Our target is a transposase family protein from an Acholeplasmataceae bacterium: MEELVRKLFGGTAYLAHWFEREELVLELESVQKEAECPHCKQKSSRVHSRYKRKFADLPIKGHPTRVILHCRKFFCDNPSCNHKAFTESFDFIKPMESKTERLISEVLKVSGNNSSRKAKAILEEEGIKISKATICNLKNKNC

We start from this 70-residue minibinder: QESERREKIEKAINKILNKLSKKGFSSESLREIKKSFERLESMFEEKYGGPDDELDIMFDLLKRLIKEKQ

Backbone model:
């Protein structure tokens, strides 16, 4: 499990998994030793605070998958930077998003050739629980 | 016997993961990995398909990882 998680969720380590009803819950922690400030690009290893981030990923064996990721904020130590702290970044999910990049890509792929109603039905059959409104919002946001 | 079979499957998964971790990834290496995965798939089927089975989860994650390397 640990090596698979490390490869699919770069910069993280596996903690646990369990089922809540039919949903797979995957609990991960960040193991990145440093993070880059998005404003000044200076790296920091000084942890400001810790928080949990919850998001959806692609189904595993047809089960809807929810990820709980233990993340950190870092101090920005650059005196020329206007920001005192920033959240660490990951390649698999953008800031403030509730879905992984790979999940968004699958939703857009299915919805590109179908109405939002039909796309919802296809995605649910794959194990992706998503509303028509969310599909429409993702399509509009990504043109 | 069940325990031994599970260990054999887990070792096969880890062996494929080690091949995927090597630098200088080639199309020949990917073909070898896909072959190894097909053999693993034939060994794994149905006996370990329960929703809570860790090997079933690991198998599906491995399948996804191989697909991402194409």
């Amino acid at each position: 499990m640990e090596e698979l998680v490390r490869k699919l969720f770069g910069g993280t380590a596996y903690l646990a998994h369990w089922f809540e009803r039919e949903e797979l819950v995957l609990e991960l922690e960040s193991v990145q030793k440093e993070a880059e400030c998005p404003h000044c690009k200076q790296k920091s290893s000084r942890v400001h605070s810790r928080y949990k981030r919850k998001f959806a990923d692609l189904p595993i064996k047809g089960h809807p998958t929810r990820v709980i990721l233990h993340c950190r904020k870092f101090f920005c130590d650059n005196p020329s930077c206007n920001h005192k702290a920033f959240t660490e970044s990951f390649d698999f999910i953008k800031p403030m998003e509730s879905k992984t990049e790979r999940l968004i890509s699958e939703v857009l792929k299915v919805s590109g050739n179908n109405s939002s109603r039909k796309a919802k039905a296809i995605l649910e059959e794959e194990g992706i629980k998503i509303s028509k409104a969310t599909i429409c919002n993702l399509k509009n946001k990504n043109c | 016997q069940e325990s031994e079979r599970r260990e054999k499957i887990e070792k096969a998964i880890n062996k494929i993961l080690n091949k995927l971790s090597k630098k200088g990834f080639s199309s020949e290496s990917l073909r070898e990995i896909k072959k190894s995965f097909e053999r693993l798939e034939s060994m794994f089927e149905e006996k370990y398909g329960g929703p809570d089975d860790e090997l079933d989860i690991m198998f599906d994650l491995l399948k996804r990882l191989i697909k991402e390397k194409q």

On the target, the site combines a helical stretch carrying Glu3, Leu4, Val5, Lys7 and Leu8, strand residues His17, Phe19 and Leu24, and a loop from Asp57 to Lys61, along with Met1 and Arg102. The binder meets it mainly with helix 3, helped by helix 1. Every structure and outcome here is computed, not measured. All mutations are in the binder.

## Design 1

We begin with Leu61 to Met and Leu65 to Ile, both in helix 3. The modelled interface improves. Met61 keeps the leucine's contacts with the target's Leu4, Leu8 and Ile60 and also reaches its Met1 and Leu26. Ile65 adds the target's Leu4 to Lys7 and Leu8. Fuller hydrophobic packing plausibly outweighs a salt bridge lost between binder Arg64 and target Asp57. This becomes the running best.

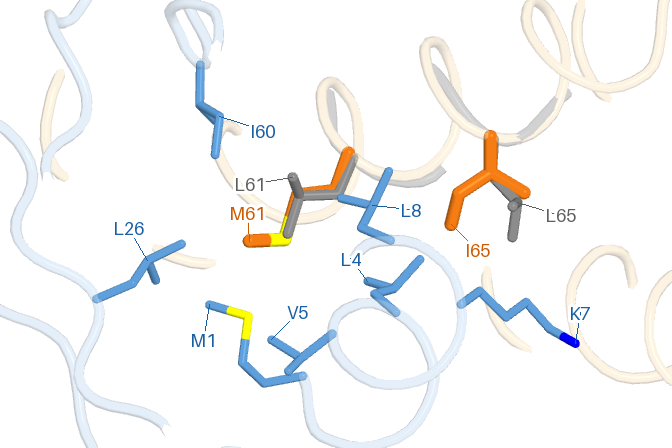
Leu61 to Met and Leu65 to Ile near target Leu4, Leu8 and Ile60, with old side chains gray, new ones orange and target residues blue. Each close-up shows one of several predicted models, with close polar atoms joined by dashes; some don't hold up in repeat predictions, and the text doesn't count them.

## Design 2

With Ile9 to Val, Arg64 to Met and Glu68 to Leu, the predicted effect is neutral. Met64 still lies against target Leu8 and Leu58, giving up arginine's backbone hydrogen bonds but removing a positive charge near target Arg102. Leu68 trades a salt bridge to Arg102 for packing, and position 9 has no steady contact. Gains and losses may cancel. We keep design 1.

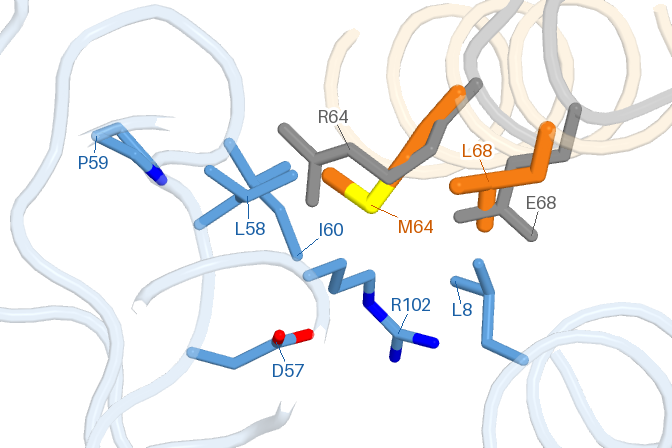
Arg64 to Met and Glu68 to Leu beside target Leu8, Leu58 and Arg102.

## Design 3

Next come Ile57 to Ala, Met58 to Leu and Asp60 to Tyr, giving a far poorer predicted binder. No reliable complex emerges, so we reason from the old contacts. Alanine probably cannot cover target Phe19, Leu24 and Ile60 as isoleucine does. Tyrosine may also cost Asp60's hydrogen bond to the backbone of target Lys61.

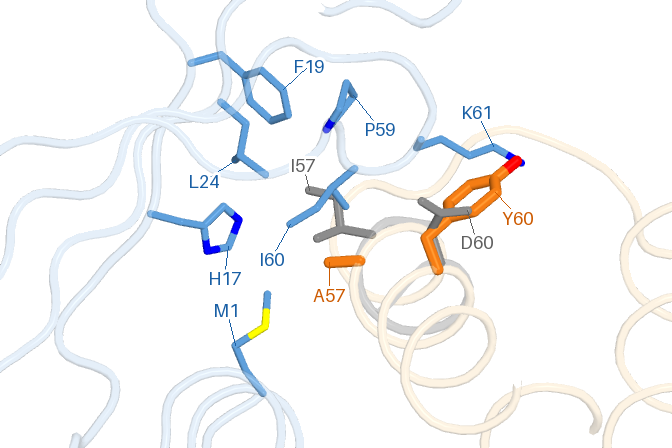
Asp60 to Tyr and Ile57 to Ala, overlaid on the earlier pose near target Phe19, Ile60 and Lys61.

## Design 4

Leu17 to Phe, Asp56 to Thr and Glu68 to Trp make the modelled interaction much weaker. The binder's placement is now uncertain. Rings may fit poorly where Leu17 meets target Leu4 and where Glu68 pairs with target Arg102, while Thr56 removes a negative charge beside target Lys61. We cannot separate these effects.

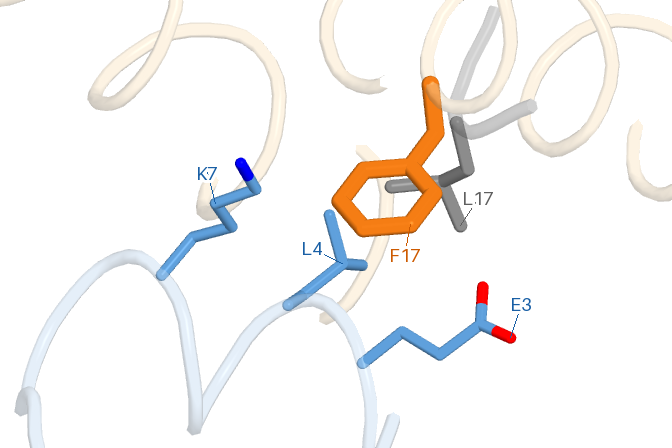
Leu17 to Phe near target Glu3, Leu4 and Lys7.

## Design 5

The combination of Glu54 to Met, Met61 to Leu and Arg64 to Pro is far inferior by the score. The model finds no convincing arrangement. Leu61 already served in the starting design, so proline is the stronger suspect: lacking a backbone NH, it tends to break helices. Replacing Glu54, which rests on target Met1 and His17, may contribute.

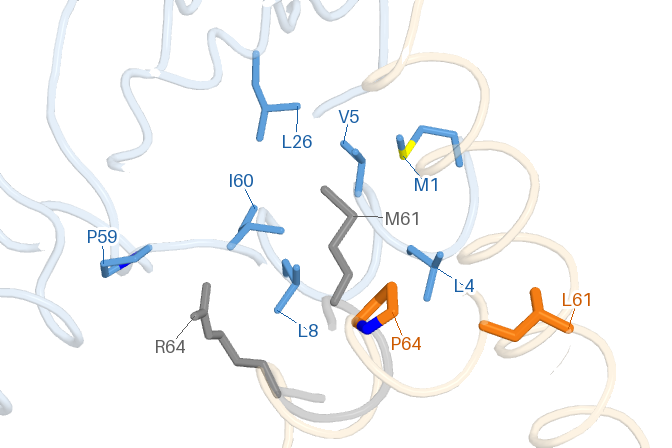
Met61 to Leu and Arg64 to Pro, overlaid on the earlier pose near target Leu4, Leu8 and Pro59.

## Design 6

Now we try Pro51 to Ala and Met61 to Arg. The predicted effect is strongly negative, and the docking is unreliable. Arginine would put a charge among target Leu4, Leu8 and Ile60, where burying it should be costly. Pro51, in the loop before helix 3, hydrogen-bonds through its backbone to target His63, which alanine could in principle also do.

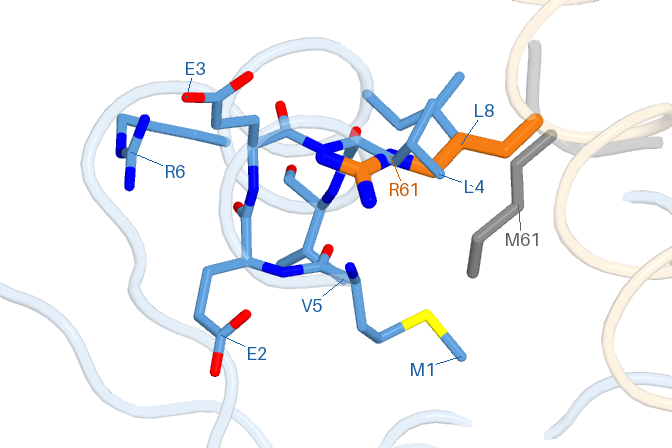
Met61 to Arg, overlaid on the earlier pose near target Met1, Leu4, Val5 and Leu8.

## Design 7

After Glu54 to Met, Leu62 to Met and Arg64 to Lys, the modelled interface deteriorates sharply. There is no trustworthy complex to inspect. Leu62 normally touches target Leu4, and Arg64 bonds to the backbone of target Leu58 and Pro59, although design 2 manages without those bonds. Met54 recurs from design 5, which is suggestive, but the cause remains open.

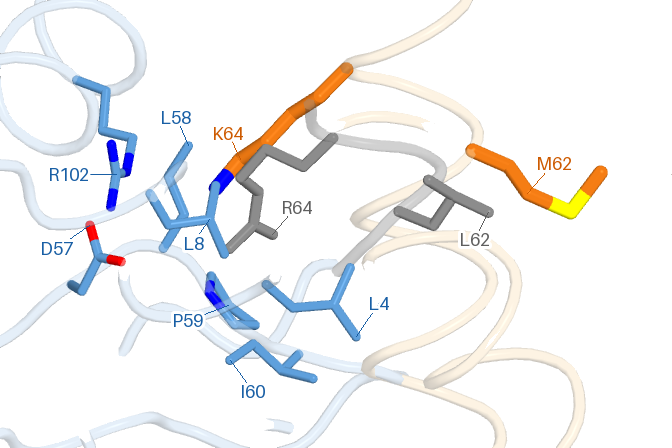
Arg64 to Lys and Leu62 to Met, overlaid on the earlier pose near target Leu4, Leu58 and Pro59.

## Design 8

Asp52 to Glu, Ile57 to Tyr and Met61 to Ser yield a much poorer predicted binder, with no settled position on the target. Small, polar serine would leave the hydrophobic patch around target Leu4 and Leu8 unfilled, and tyrosine may crowd target Phe19 and Leu24. The change at 52, also beside Phe19, looks milder.

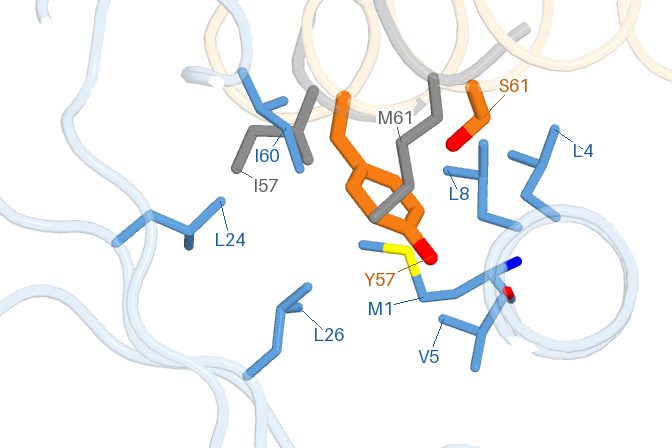
Met61 to Ser and Ile57 to Tyr, overlaid on the earlier pose near target Leu4, Leu8 and Leu24.

## Design 9

Here we have Asp60 to Glu, Leu62 to Val and Glu68 to Asp, and the modelled interaction gets weaker. Glu60 stays against target Ile60 and Lys61 but loses the backbone hydrogen bond. Val62 only grazes target Leu4, and Asp68 no longer forms the salt bridge to target Arg102. Binder Arg64 regains target Asp57, apparently without compensating. Even with similar chemistry, length seems to matter.

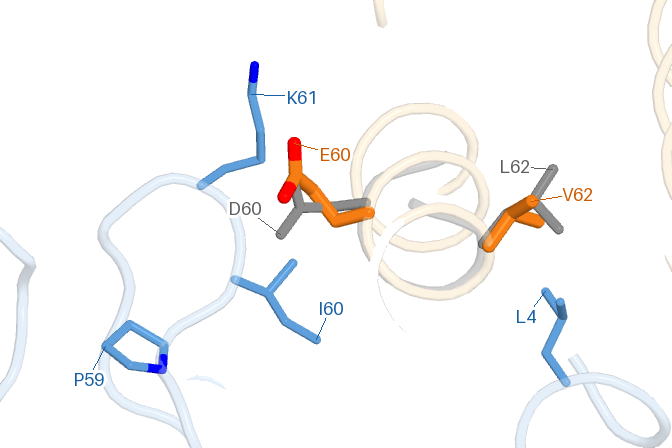
Asp60 to Glu and Leu62 to Val beside target Leu4, Ile60 and Lys61.

## Design 10

Asp52 to Glu, Asp56 to Met and Ile57 to Val leave the score about level. Glu52 still meets target Phe19, and Met56 still meets target Lys61, suggesting that 56 need not be acidic. Val57 keeps Phe19 and exchanges target Leu24 and Ile60 for Met1. Design 1 remains the running best.

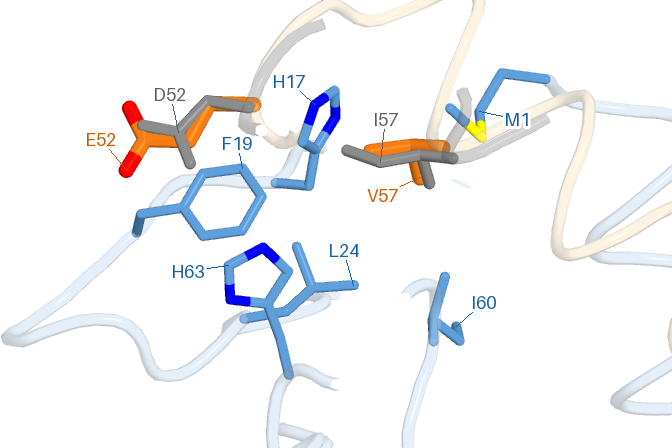
Ile57 to Val and Asp52 to Glu near target Met1, Phe19 and Leu24.

## Design 11

For Leu17 to Tyr, Met61 to Phe and Leu62 to Asp, the predicted effect is heavily negative. No dependable binding mode appears. All three original side chains lie on target Leu4. Rigid rings may be too bulky there, and aspartate offers a charge to a greasy surface.

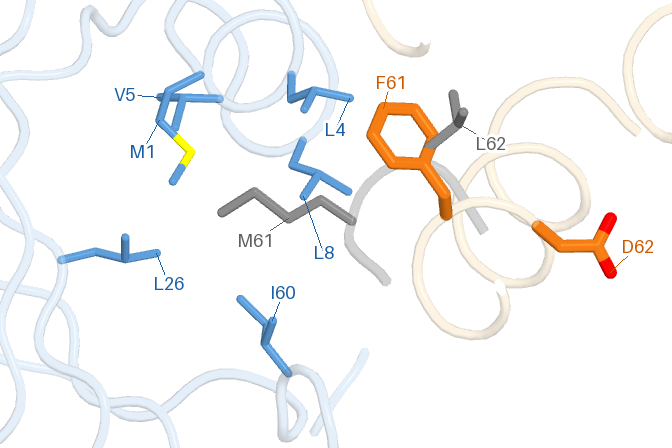
Met61 to Phe and Leu62 to Asp, overlaid on the earlier pose near target Leu4, Leu8 and Ile60.

## Design 12

Pairing Asp56 to Tyr with Met61 to Val is far inferior by the score, and the complex is poorly defined. Short, branched valine probably lacks methionine's reach toward target Leu4, Leu8 and Ile60. A bulky tyrosine beside target Lys61 could share the blame.

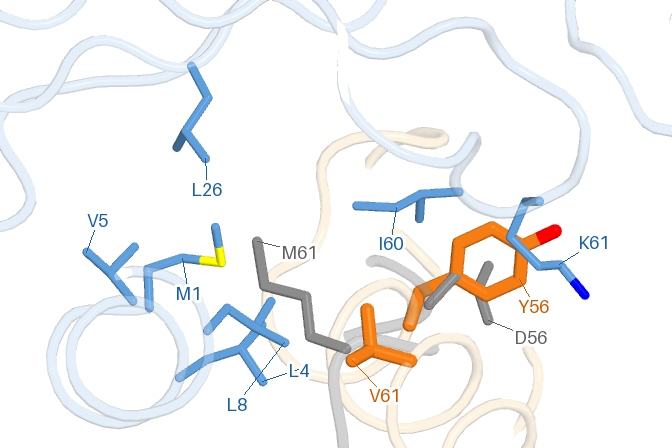
Met61 to Val and Asp56 to Tyr near target Leu4, Leu8, Ile60 and Lys61.

## Design 13

Asn14 to Leu, Phe25 to Leu and Asp53 to Gln give a better predicted binder. None of the old side chains touches the target steadily. Now Leu14, in helix 1, rests on target Glu3, and Gln53, in helix 3, takes over target Phe19 from binder Asp52. Loop residue 25 still makes no lasting contact. Extra packing at the edges may explain the gain, and this is our new running best.

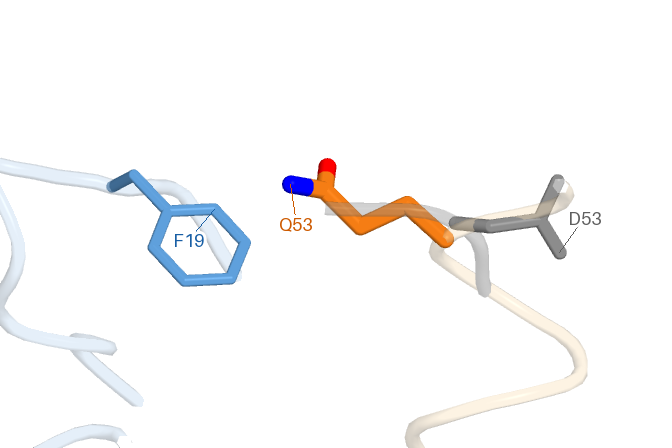
Asp53 to Gln beside target Phe19.

## Design 14

With Leu14 to Gln and Glu68 to Trp, the modelled interface deteriorates greatly. Gln14 replaces packing on target Glu3 with a hydrogen bond, and Trp68 lies against target Arg102 without a salt bridge. Design 2 tolerates losing that bridge, so tryptophan's bulk, also present in design 4, may be the trouble, as may the loss of Leu14.

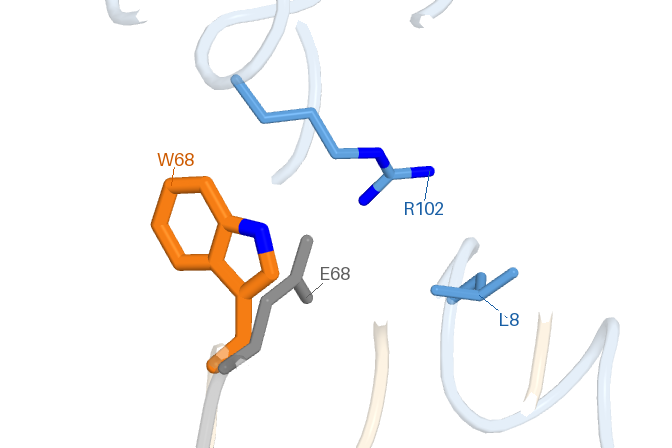
Glu68 to Trp near target Leu8 and Arg102.

## Design 15

Ile9 to Val, Phe59 to Ile and Arg64 to Met make the modelled interaction stronger. Met64 keeps target Leu8 and Leu58, sheds the backbone hydrogen bonds and removes the like charge near target Arg102. Unlike in design 2, Glu68 remains to pair with that arginine. This could explain the difference, but the background has changed too, and positions 9 and 59, without steady target contacts, might act indirectly. We carry all three forward.

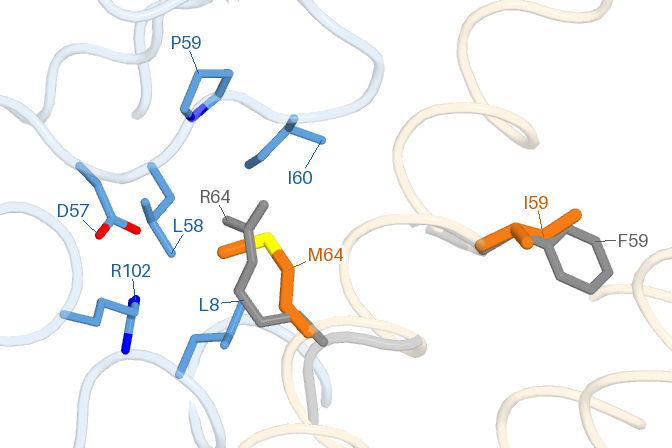
Arg64 to Met and Phe59 to Ile, with target Leu8, Leu58 and Arg102.

## Design 16

Leu30 to Met, Glu32 to Asp and Phe44 to Tyr, all in helix 2, are together superior by the score. None contacts the target steadily before or after. Binder Met61 newly touches target Val5, perhaps through a small shift in the bundle, but the contacts do not really explain the gain. We keep these mutations.

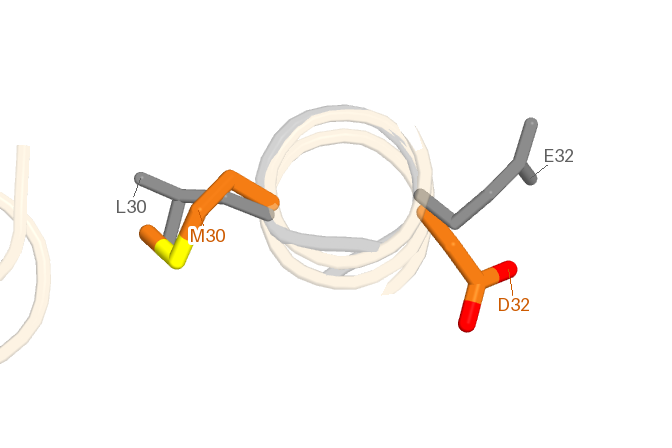
Leu30 to Met and Glu32 to Asp, with no target residue close enough to draw.

## What the target asks for

Design 16 is the overall best, a far better predicted binder than the start, with a confidently modelled interface. It combines the mutations of designs 1, 13, 15 and 16: QESERREKVEKAILKILNKLSKKGLSSESMRDIKKSFERLESMYEEKYGGPDQELDIMIDMLKMIIKEKQ

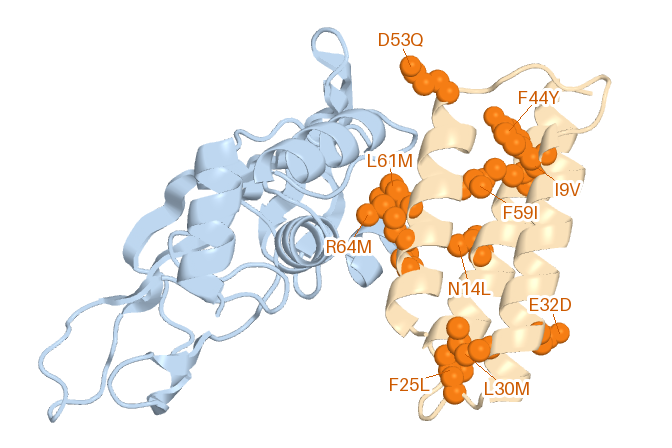
The final complex, with the target pale blue, the binder pale orange and side chains changed from the start as orange spheres.

Mutations always arrive in groups here, so individual preferences are inferences. The predictions favor a nonpolar, nonaromatic face on binder helix 3: Ile57 on target Phe19 and Leu24, flexible Met61 among target Leu4, Val5, Leu8 and Ile60, and Met58, Leu62, Met64 and Ile65 around target Leu4 and Leu8. Binder Leu14 and Leu17 extend the packing over target Glu3 and Leu4.

At the rim, they favor polar side chains of suitable reach: binder Asp60 to the backbone of target Lys61, Glu68 to target Arg102, Ser21 to target Lys7, Glu54 to target His17, and Gln53 against target Phe19.

They disfavor small, charged or aromatic residues at binder position 61, alanine or tyrosine at 57, rings at 17, valine or aspartate at 62, tryptophan at 68, and proline within helix 3.